Engineer: The target is phosphomannomutase from Lacipirellula parvula, possibly just one domain of it. The binder is an antibody Fv, with a heavy chain (HC) and a light chain (LC). Residues are counted sequentially along each chain as shown, not by an antibody numbering scheme.

Target sequence: MNAAVATYSVPRTFAELPYTHSWLQICQHAERLGRAEITEFDTNLEGTWLRFECDGYQFSVGECGSRVQLTVNDSDCRAELLVEVTEHFAALLAPHMRHC

Starting design: VH: QVQLQESGAEVMKPGASVKISCKATGYTLTDYDMEWVKQRPGHGLEWIGEIDPEDGDTYYNEKFKGKATFTADTSSNTAYMQLSSLTSEDSAVYYCARREALTLYWGQGTTLTVSS VL: DIELTQSPATLSVTPGDSVSLSCRASQSVGINLHWYQQKSHESPRLLIKYASVLESGIPSRFSGSGSGTDFTLSINSVETEDFGMYFCQQYNFEYATFGGGTKLEIK

A model of the two together, with the target as the first chain:
Amino acid sequence: MNAAVATYSVPRTFAELPYTHSWLQICQHAERLGRAEITEFDTNLEGTWLRFECDGYQFSVGECGSRVQLTVNDSDCRAELLVEVTEHFAALLAPHMRHC
Amino acid sequence: QVQLQESGAEVMKPGASVKISCKATGYTLTDYDMEWVKQRPGHGLEWIGEIDPEDGDTYYNEKFKGKATFTADTSSNTAYMQLSSLTSEDSAVYYCARREALTLYWGQGTTLTVSS
Amino acid sequence: DIELTQSPATLSVTPGDSVSLSCRASQSVGINLHWYQQKSHESPRLLIKYASVLESGIPSRFSGSGSGTDFTLSINSVETEDFGMYFCQQYNFEYATFGGGTKLEIK
């Protein structure tokens, strides 16, 4: 377990995006984020979620009603990385972001 | 140097229509969605809507449906907004803005004055 | 719709003062809140994107903070060229909305 998991920082939801694609497409798209490594993918009674590690931070893409939430495990994660992850998934999920 | 160059100021009579142009230079129009925004003193900034110039898909703020119509001409790298049935409430500065992800890069604005 | 409420409406300061401008969203926008400067007779200029990321070419005396519903634009040691209007903007992947603006004026 890395030091980021042991820091006890509150997980931070940093974006919500439309849920417009299948989880297969979402997982495949996550793999295209060049420094990302998928660590978990699971479905349970609460919904479906994907976790991946990027630059030493754990990210989550989780089902929340008709949308997905992007969450990071450490509220101190730098804004530039949060923006990069948000823009990456928005390019897939947002209807108006096809040109990003 | 990316620029959005809007057409010049317009003075129009009530009931007329006007077409404002927004020429993109320094980038290909079809690479980004184009936003349109109205600015009036005392009313702030209002989002009119957007067009995807690649396929012509448009999305309008409900307040402006029937008032504004967006088009794009990829051969001239120019977006257009037509305003119909002009009233004095349409007097404003109108901006086009290129949307890059979630942020806006604005043209210089077109002042529209509607008076009898 | 997501409403953005800016305060104060007007802020009168002397060059050299440090100031903070507030933008509050009616529902969470995460970090997707952006700040623009608009000087008289000019188009808006992007200052801060995604709550805290300084746009290239913007002086470092500008900074942004916040997430969720409460956001702040800070100007450390206001300069004479900084007077004008400041507004916040969100785009929620469907539509954009704007704050009503804060006028920064010389005292």
């Amino acid at each position: 377990m890395n030091a980021a998991v042991a820091t006890y920082s509150v997980p931070r939801t940093f974006a919500e995006l439309p849920y417009t694609h299948s989880w297969l497409q979402i997982c495949q798209h996550a793999e295209r984020l060049g420094r990302a490594e998928i660590t978990e993918f699971d479905t349970n009674l609460e919904g479906t979620w994907l976790r991946f590690e990027c630059d030493g931070y754990q990210f989550s893409v989780g089902e929340c009603g008709s949308r997905v939430q992007l969450t990071v495990n450490d509220s101190d994660c730098r804004a530039e990385l949060l923006v990069e992850v948000t823009e990456h998934f928005a390019a897939l999920l947002a209807p108006h972001m096809r040109h990003c | 140097q990316v620029q959005l160059q809007e057409s010049g100021a317009e003075v129009m009579k009530p009931g007329a229509s006007v077409k404002i142009s927004c020429k993109a230079t320094g980038y290909t129009l079809t690479d980004y969605d184009m936003e349109w925004v109205k600015q009036r003193p005392g009313h702030g900034l209002e989002w009119i809507g957007e067009i995807d110039p690649e396929d012509g898909d448009t999305y309008y703020n409900e307040k402006f449906k029937g008032k504004a119509t967006f088009t794009a001409d990829t051969s001239s790298n120019t977006a257009y907004m037509q305003l119909s049935s002009l009233t004095s409430e349409d007097s404003a500065v109108y901006y086009c803005a290129r949307r890059e992800a979630l942020t806006l890069y604005w043209g210089q604005g077109t002042t529209l004055t509607v008076s009898s | 719709d997501i409403e953005l409420t800016q305060s104060p409406a007007t802020l009168s300061v002397t060059p050299g003062d440090s100031v903070s401008l507030s933008c509050r969203a009616s529902q969470s926008v995460g970090i997707n809140l952006h700040w623009y400067q608009q000087k008289s007779h000019e188009s808006p200029r992007l200052l801060i994107k995604y709550a805290s990321v300084l746009e290239s070419g913007i002086p470092s005396r500008f900074s942004g903070s916040g997430s969720g519903t409460d956001f702040t634009l800070s100007i450390n040691s206001v300069e004479t060229e900084d007077f004008g209007m400041y507004f916040c903007q969100q785009y929620n992947f469907e539509y954009a909305t704007f704050g009503g603006g804060t006028k920064l004026e010389i005292k």

How does the starting design sit?

Analyst: In the model, HC covers the end of the target's chain. HC Asp52 and HC Asp55 form salt bridges with target Arg98, while HC Glu50, HC Tyr59 and HC Arg99 gather around target His96. LC lies along a strand and a helix: LC Ile31 pairs backbone to backbone with target Phe14 and rests on target Leu82, LC Tyr50 hydrogen-bonds to target Glu87 and covers target Val83, and LC Phe93 fills a greasy patch that includes target Leu17, Pro18 and Ala90. Both the structures and the effects on binding are computed estimates, and no experiment has tested them.

Engineer: The first step is LC E94Y, in CDR-L3. It swaps an acid that only just reaches target His96 for a large aromatic. What happens?

Analyst: Predicted affinity is essentially unchanged, so the best design so far stays as it is. Tyr94 now rests on target Pro18, a reasonable partner for an aromatic ring. LC Phe93 already covers that proline, which may be why the extra contact adds little.

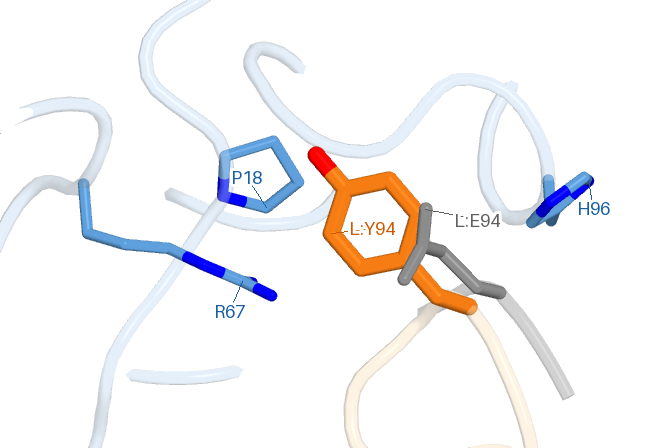
Close-up of LC E94Y, with the old side chain in gray, the new one in orange and target Pro18, Arg67 and His96 in blue. Throughout, dashed lines are the polar contacts of just the one model drawn; the text goes by what most predictions agree on, which may be fewer bonds.

Engineer: The next step joins three changes: HC Y32F + HC Y59H + LC S52L. Tyr32 is near target His99, Tyr59 lies against target His96, and Ser52 is at the edge of target Ala79.

Analyst: The combination is disfavored by the calculation, and none of it is kept. The model gives no placement of the new side chains that can be trusted, so there are no new contacts to read. Losing Tyr59's ring from His96 could contribute, but the three changes are never separated, so the blame can't be assigned.

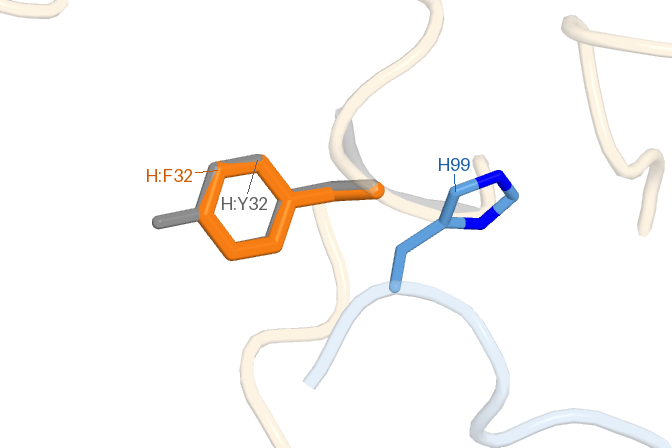
Close-up of HC Y32F, laid onto the earlier design's pose, with target His99 drawn.

Engineer: Now LC N32L, in CDR-L1. The asparagine sits at the margin of target Phe14 and Ala15. What does a leucine do there?

Analyst: It is far superior by the score and becomes the best design so far. Leu32 settles against target Ala15, and a greasy side chain probably suits that spot better than a polar one. Elsewhere, HC Asp33 now meets target His96 and LC Tyr50 also lies against target Glu87. The gain comes despite losses on HC: Thr30 and Asp52 give up their hydrogen bonds to target His99, and Asp55 its salt bridge with target Arg98.

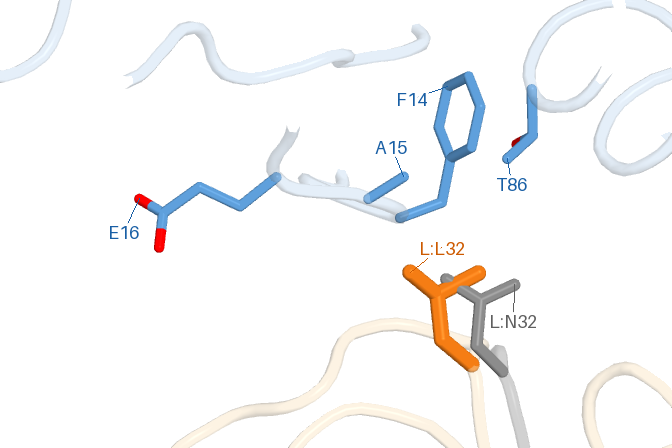
Close-up of LC N32L, with target Phe14, Ala15, Glu16 and Thr86 drawn.

Engineer: With N32L carried forward, the next step is HC D31I in CDR-H1, close to target His99. An acid becomes a branched, greasy residue.

Analyst: The score barely separates the two, so the change isn't adopted. Ile31 does gain contact: its side chain rests on target His99, and its backbone hydrogen-bonds to the same residue. Yet none of this shows up as better predicted binding, and the contacts don't say why.

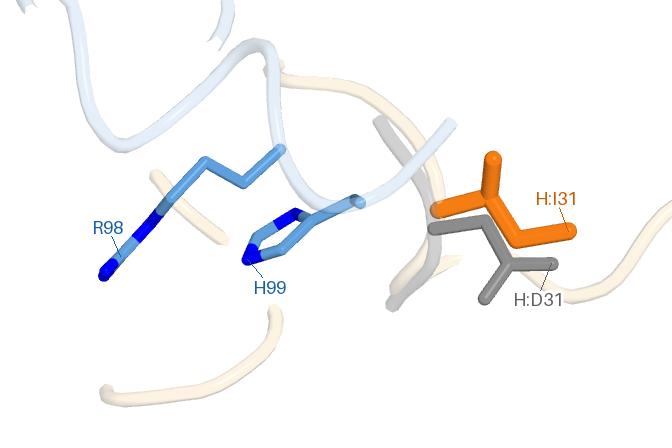
Close-up of HC D31I, with target Arg98 and His99 drawn.

Engineer: Next is LC Y50K, in CDR-L2. Tyr50 covers target Val83 and Glu87 and hydrogen-bonds to Glu87. Could a lysine, with its positive charge, do the job?

Analyst: It is predicted to bind much worse, and Tyr50 stays. The lysine has no reliable modelled position. Opposite charge alone would seem to favor a lysine near Glu87, so the likelier cost is the loss of the aromatic ring that also covers Val83.

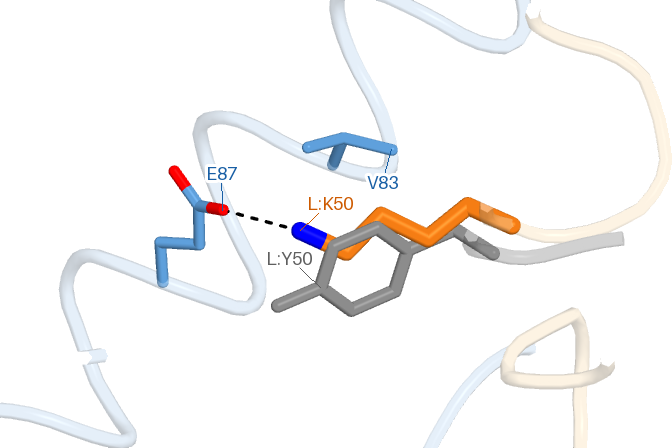
Close-up of LC Y50K, with target Val83 and Glu87 drawn.

Engineer: Back to CDR-L1 for LC G30M. Gly30 has no side chain and only skims target Thr13, Phe14 and Ala15.

Analyst: By the score this is a tie, and the glycine remains. Met30 spreads over target Thr13, Phe14, Ala15 and Glu16. HC Tyr32 also picks up target Cys100 and LC Val53 picks up target Ala79, while LC Ile31 lets go of target Leu82. So much new contact for no predicted gain isn't something the contact list explains.

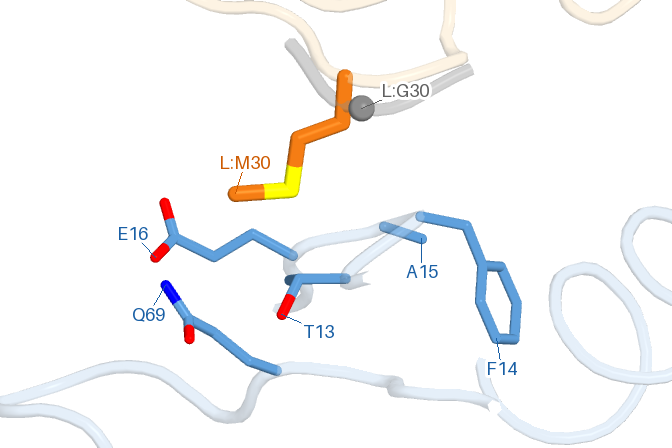
Close-up of LC G30M, with target Thr13, Phe14, Ala15, Glu16 and Gln69 drawn.

Engineer: The following step combines HC D55Y + LC G30F + LC V53I. Asp55, in CDR-H2, has no steady target contact at this point. Gly30 is the position just tried, and Val53, in CDR-L2, sits beside target Ala79 and Val83.

Analyst: Together they are favored by the calculation, and all three are carried forward. Phe30 covers target Thr13, Phe14, Ala15 and Glu16, and Ile53 lies on target Ala79 and Glu80. Tyr55 still touches nothing steadily. HC Leu102 and LC Phe93 both reach target Met97, while LC Ile31 again loses target Leu82. More greasy surface on LC may help, but this step can't say which change matters.

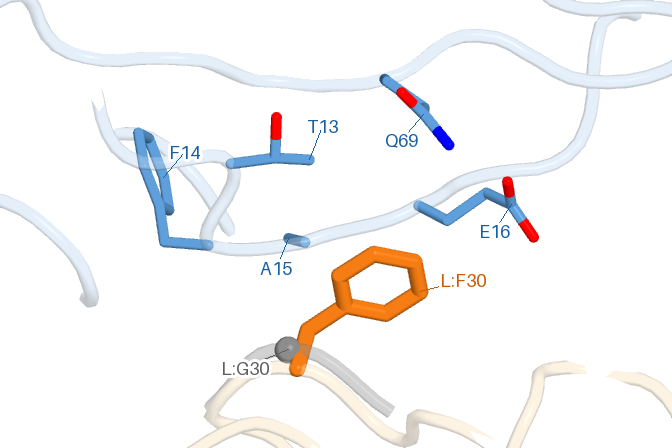
Close-up of LC G30F, with target Thr13, Phe14, Ala15, Glu16 and Gln69 drawn.

Engineer: Next, LC E55L, in CDR-L2. That glutamate has no steady contact with the target. Does replacing it matter?

Analyst: Predicted affinity is higher, and E55L joins the best design so far. Leu55 doesn't touch the target steadily either, so any benefit is probably indirect. The modelled pose shifts: HC Asp33 and HC Asp52 come to rest on target Pro95, and HC Tyr55 now covers target His99. In exchange, HC Leu102 leaves target Met97, and LC Phe93 leaves target Ala94 and Met97. Why a leucine here would favor that pose isn't clear from the contacts.

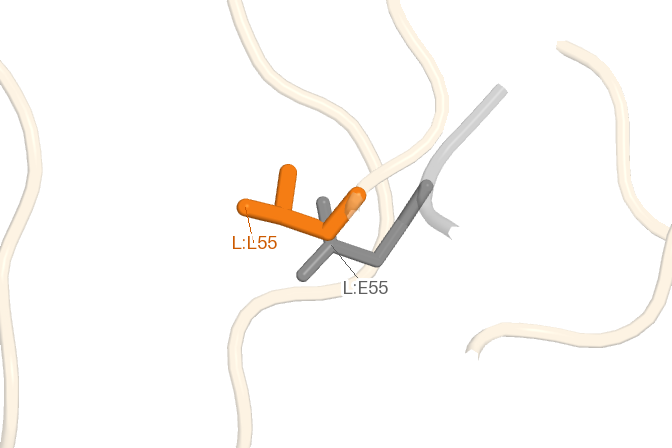
Close-up of LC E55L, where no target residue is close enough to be drawn.

Engineer: HC Tyr55 now has a partner in target His99. The next step is HC Y55L, which keeps a greasy side chain but removes the ring.

Analyst: It is predicted to bind worse, so Tyr55 stays. Leu55 has no steady target contact, and as the pose shifts, HC Asp33 and HC Asp52 come away from target Pro95. LC Phe93 regains target Ala94, and HC Arg99 is no longer crowded by the like charge of target Arg98, but neither compensates. An aromatic ring seems to suit His99 better than a leucine does.

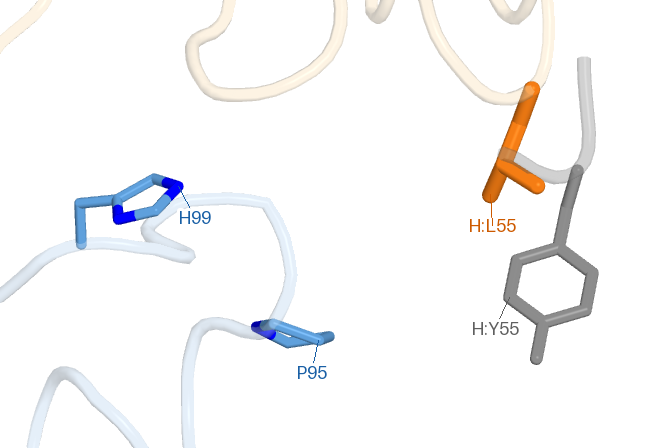
Close-up of HC Y55L, with target Pro95 and His99 drawn.

Engineer: Two residues along is HC D57P. Asp57 lies at the end of CDR-H2, at the fringe of target His99.

Analyst: The proline is inferior by the score and isn't kept. It has no steady contact, and the pose moves again. HC Asp33 swaps its salt bridge with target Arg98 and its place on target Pro95 for a hydrogen bond and packing at target His96, HC Asp52 also leaves Pro95, and LC Phe93 gains target Ala94. Losing the charge pairing with Arg98 is a plausible cost.

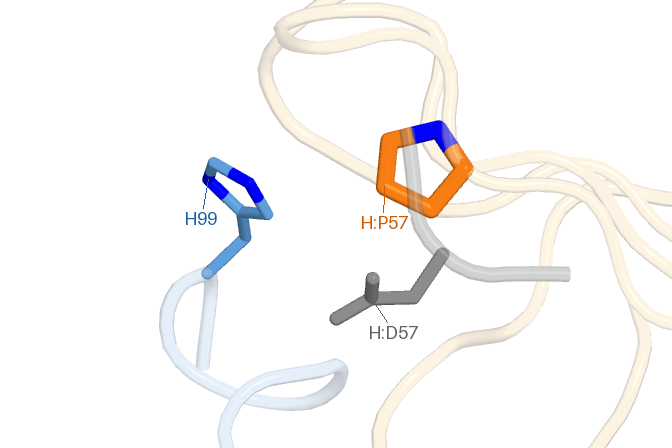
Close-up of HC D57P, with target His99 drawn.

Engineer: Another triple: HC Y32D + HC Y55D + LC F30G. Tyr32 is at the edge of target Pro95, Tyr55 covers target His99, and Phe30 lies across the strand from target Thr13 to Glu16.

Analyst: Predicted affinity falls sharply, and the best design so far is unchanged. Neither new aspartate holds a steady contact, and Gly30 leaves the strand almost bare. HC Asp33 and HC Asp52 also lose target Pro95, though LC Ile31 recovers target Leu82. Removing three aromatic rings at once is a likely cause, but their shares can't be separated.

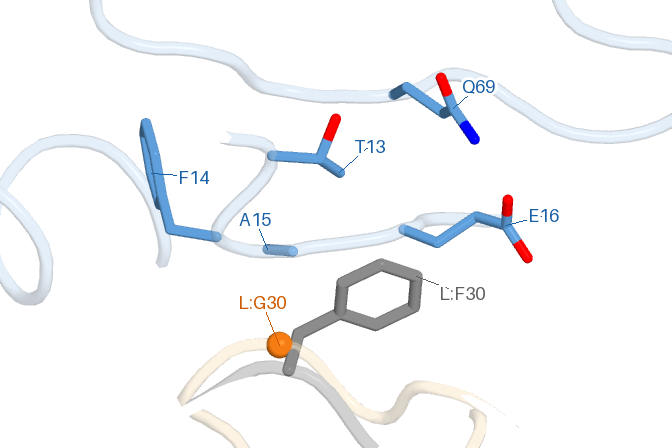
Close-up of LC F30G, with target Thr13, Phe14, Ala15, Glu16 and Gln69 drawn.

Engineer: LC I53F comes next. Ile53 rests on target Ala79, Glu80 and Val83, all on one helix.

Analyst: The calculation shows no real preference, so Ile53 stays. Phe53 keeps target Glu80 and Val83 but gives up Ala79, while LC Tyr50 adds target Thr86. Both side chains are greasy, and this part of the helix seems to accept either.

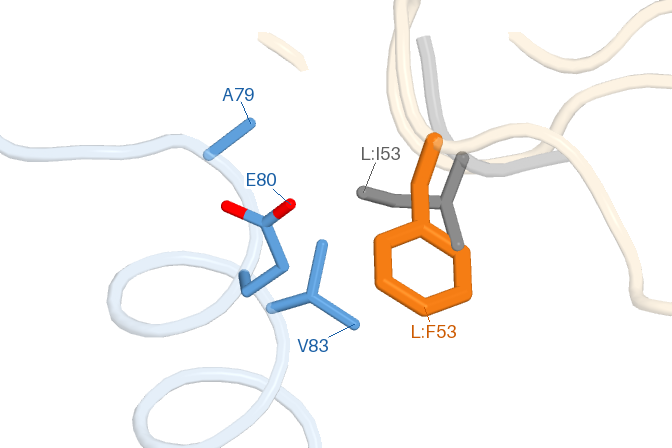
Close-up of LC I53F, with target Ala79, Glu80 and Val83 drawn.

Engineer: And LC F30W, replacing one aromatic with a larger one over the same strand?

Analyst: It is disfavored by the calculation, and the phenylalanine is retained. Trp30 touches the same four residues, target Thr13, Phe14, Ala15 and Glu16, so the contact list doesn't account for the drop. The extra bulk may fit less well.

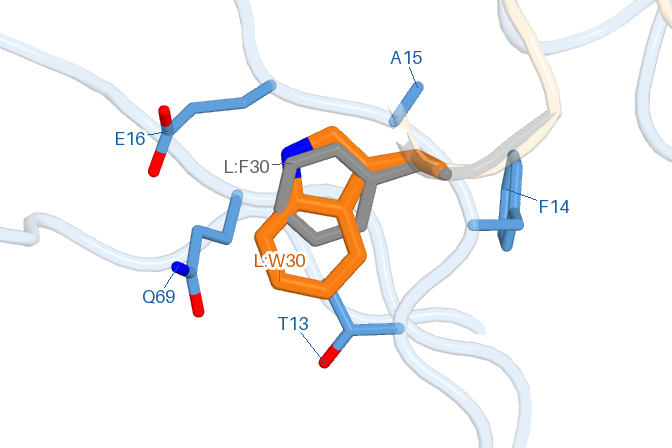
Close-up of LC F30W, with target Thr13, Phe14, Ala15, Glu16 and Gln69 drawn.

Engineer: Its neighbor is next, with LC I31K. Ile31 pairs backbone to backbone with target Phe14 and also lies against that residue's side.

Analyst: The lysine is predicted to bind far worse and is dropped. Its modelled position can't be trusted, so the fate of the old contacts is uncertain. A charged side chain is probably a poor match for a place where isoleucine meets a phenylalanine.

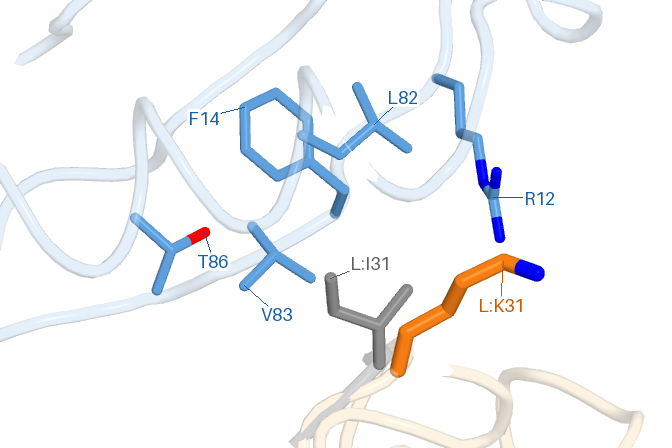
Close-up of LC I31K, laid onto the earlier design's pose, with target Arg12, Phe14, Leu82, Val83 and Thr86 drawn.

Engineer: Now LC F93H, in CDR-L3, where Phe93 covers target Leu17, Pro18 and Leu93.

Analyst: Predicted affinity hardly moves, and Phe93 stays. His93 lies on the same three residues. Histidine is more polar but still a flat aromatic, which may be enough here.

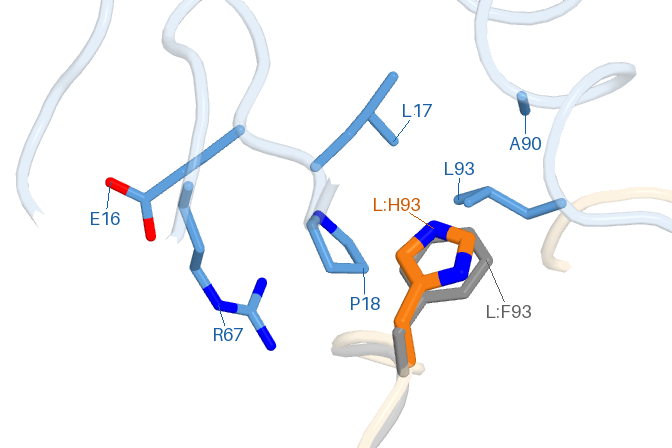
Close-up of LC F93H, with target Glu16, Leu17, Pro18, Arg67, Ala90 and Leu93 drawn.

Engineer: Then LC I53V, which trims the isoleucine back to the valine of the starting design.

Analyst: The two are level by the score, and the isoleucine stays. Val53 keeps target Ala79 and Val83 but no longer covers Glu80. The smaller side chain is still greasy, which fits the tolerance seen with phenylalanine.

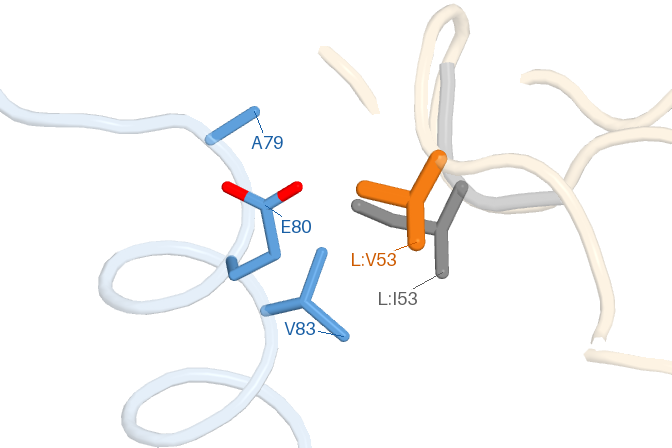
Close-up of LC I53V, with target Ala79, Glu80 and Val83 drawn.

Engineer: That was the last step. Which design is best overall?

Analyst: The one reached with LC E55L. It carries HC D55Y and LC G30F + N32L + V53I + E55L, and it is predicted to bind far better than the starting design.

Final design: VH: QVQLQESGAEVMKPGASVKISCKATGYTLTDYDMEWVKQRPGHGLEWIGEIDPEYGDTYYNEKFKGKATFTADTSSNTAYMQLSSLTSEDSAVYYCARREALTLYWGQGTTLTVSS VL: DIELTQSPATLSVTPGDSVSLSCRASQSVFILLHWYQQKSHESPRLLIKYASILLSGIPSRFSGSGSGTDFTLSINSVETEDFGMYFCQQYNFEYATFGGGTKLEIK

In its model, HC Asp33 and HC Asp52 form salt bridges with target Arg98 and rest on target Pro95, beside HC Tyr55 on target His99. On LC, Phe30, Ile31 and Leu32 line the strand around target Phe14, Tyr50 and Lys49 engage target Glu87, and the backbone of Asn92 hydrogen-bonds to target Arg67.

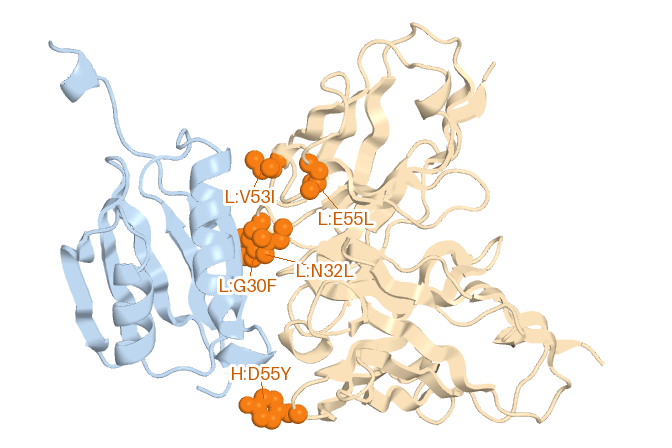
The whole final complex, with the target in pale blue, the binder in pale orange and the side chains that differ from the start as orange spheres.

Engineer: So what does this target want from a binder?

Analyst: The predictions favor a greasy, partly aromatic LC surface against the strand and helix. Leucine at LC 32 has the clearest support, since it was tested alone and gained a lot. Isoleucine at LC 31 and tyrosine at LC 50 both look important, and lysine is best avoided at either. At LC 30, phenylalanine is preferred to tryptophan; its advantage over glycine is likely but was only seen alongside other changes. LC 53 accepts valine, isoleucine or phenylalanine, and LC 93 accepts phenylalanine or histidine. Leucine is favored over glutamate at LC 55, for reasons the contacts leave open.

On HC, the predictions favor tyrosine over leucine at 55, facing target His99, and disfavor proline at 57. Acids at HC 33 and 52 suit the positive charge of target Arg98, though neither was varied, so that rests on the model's contacts alone. Finally, added contact isn't a gain in itself: HC D31I and LC G30M both touch more of the target without any predicted benefit.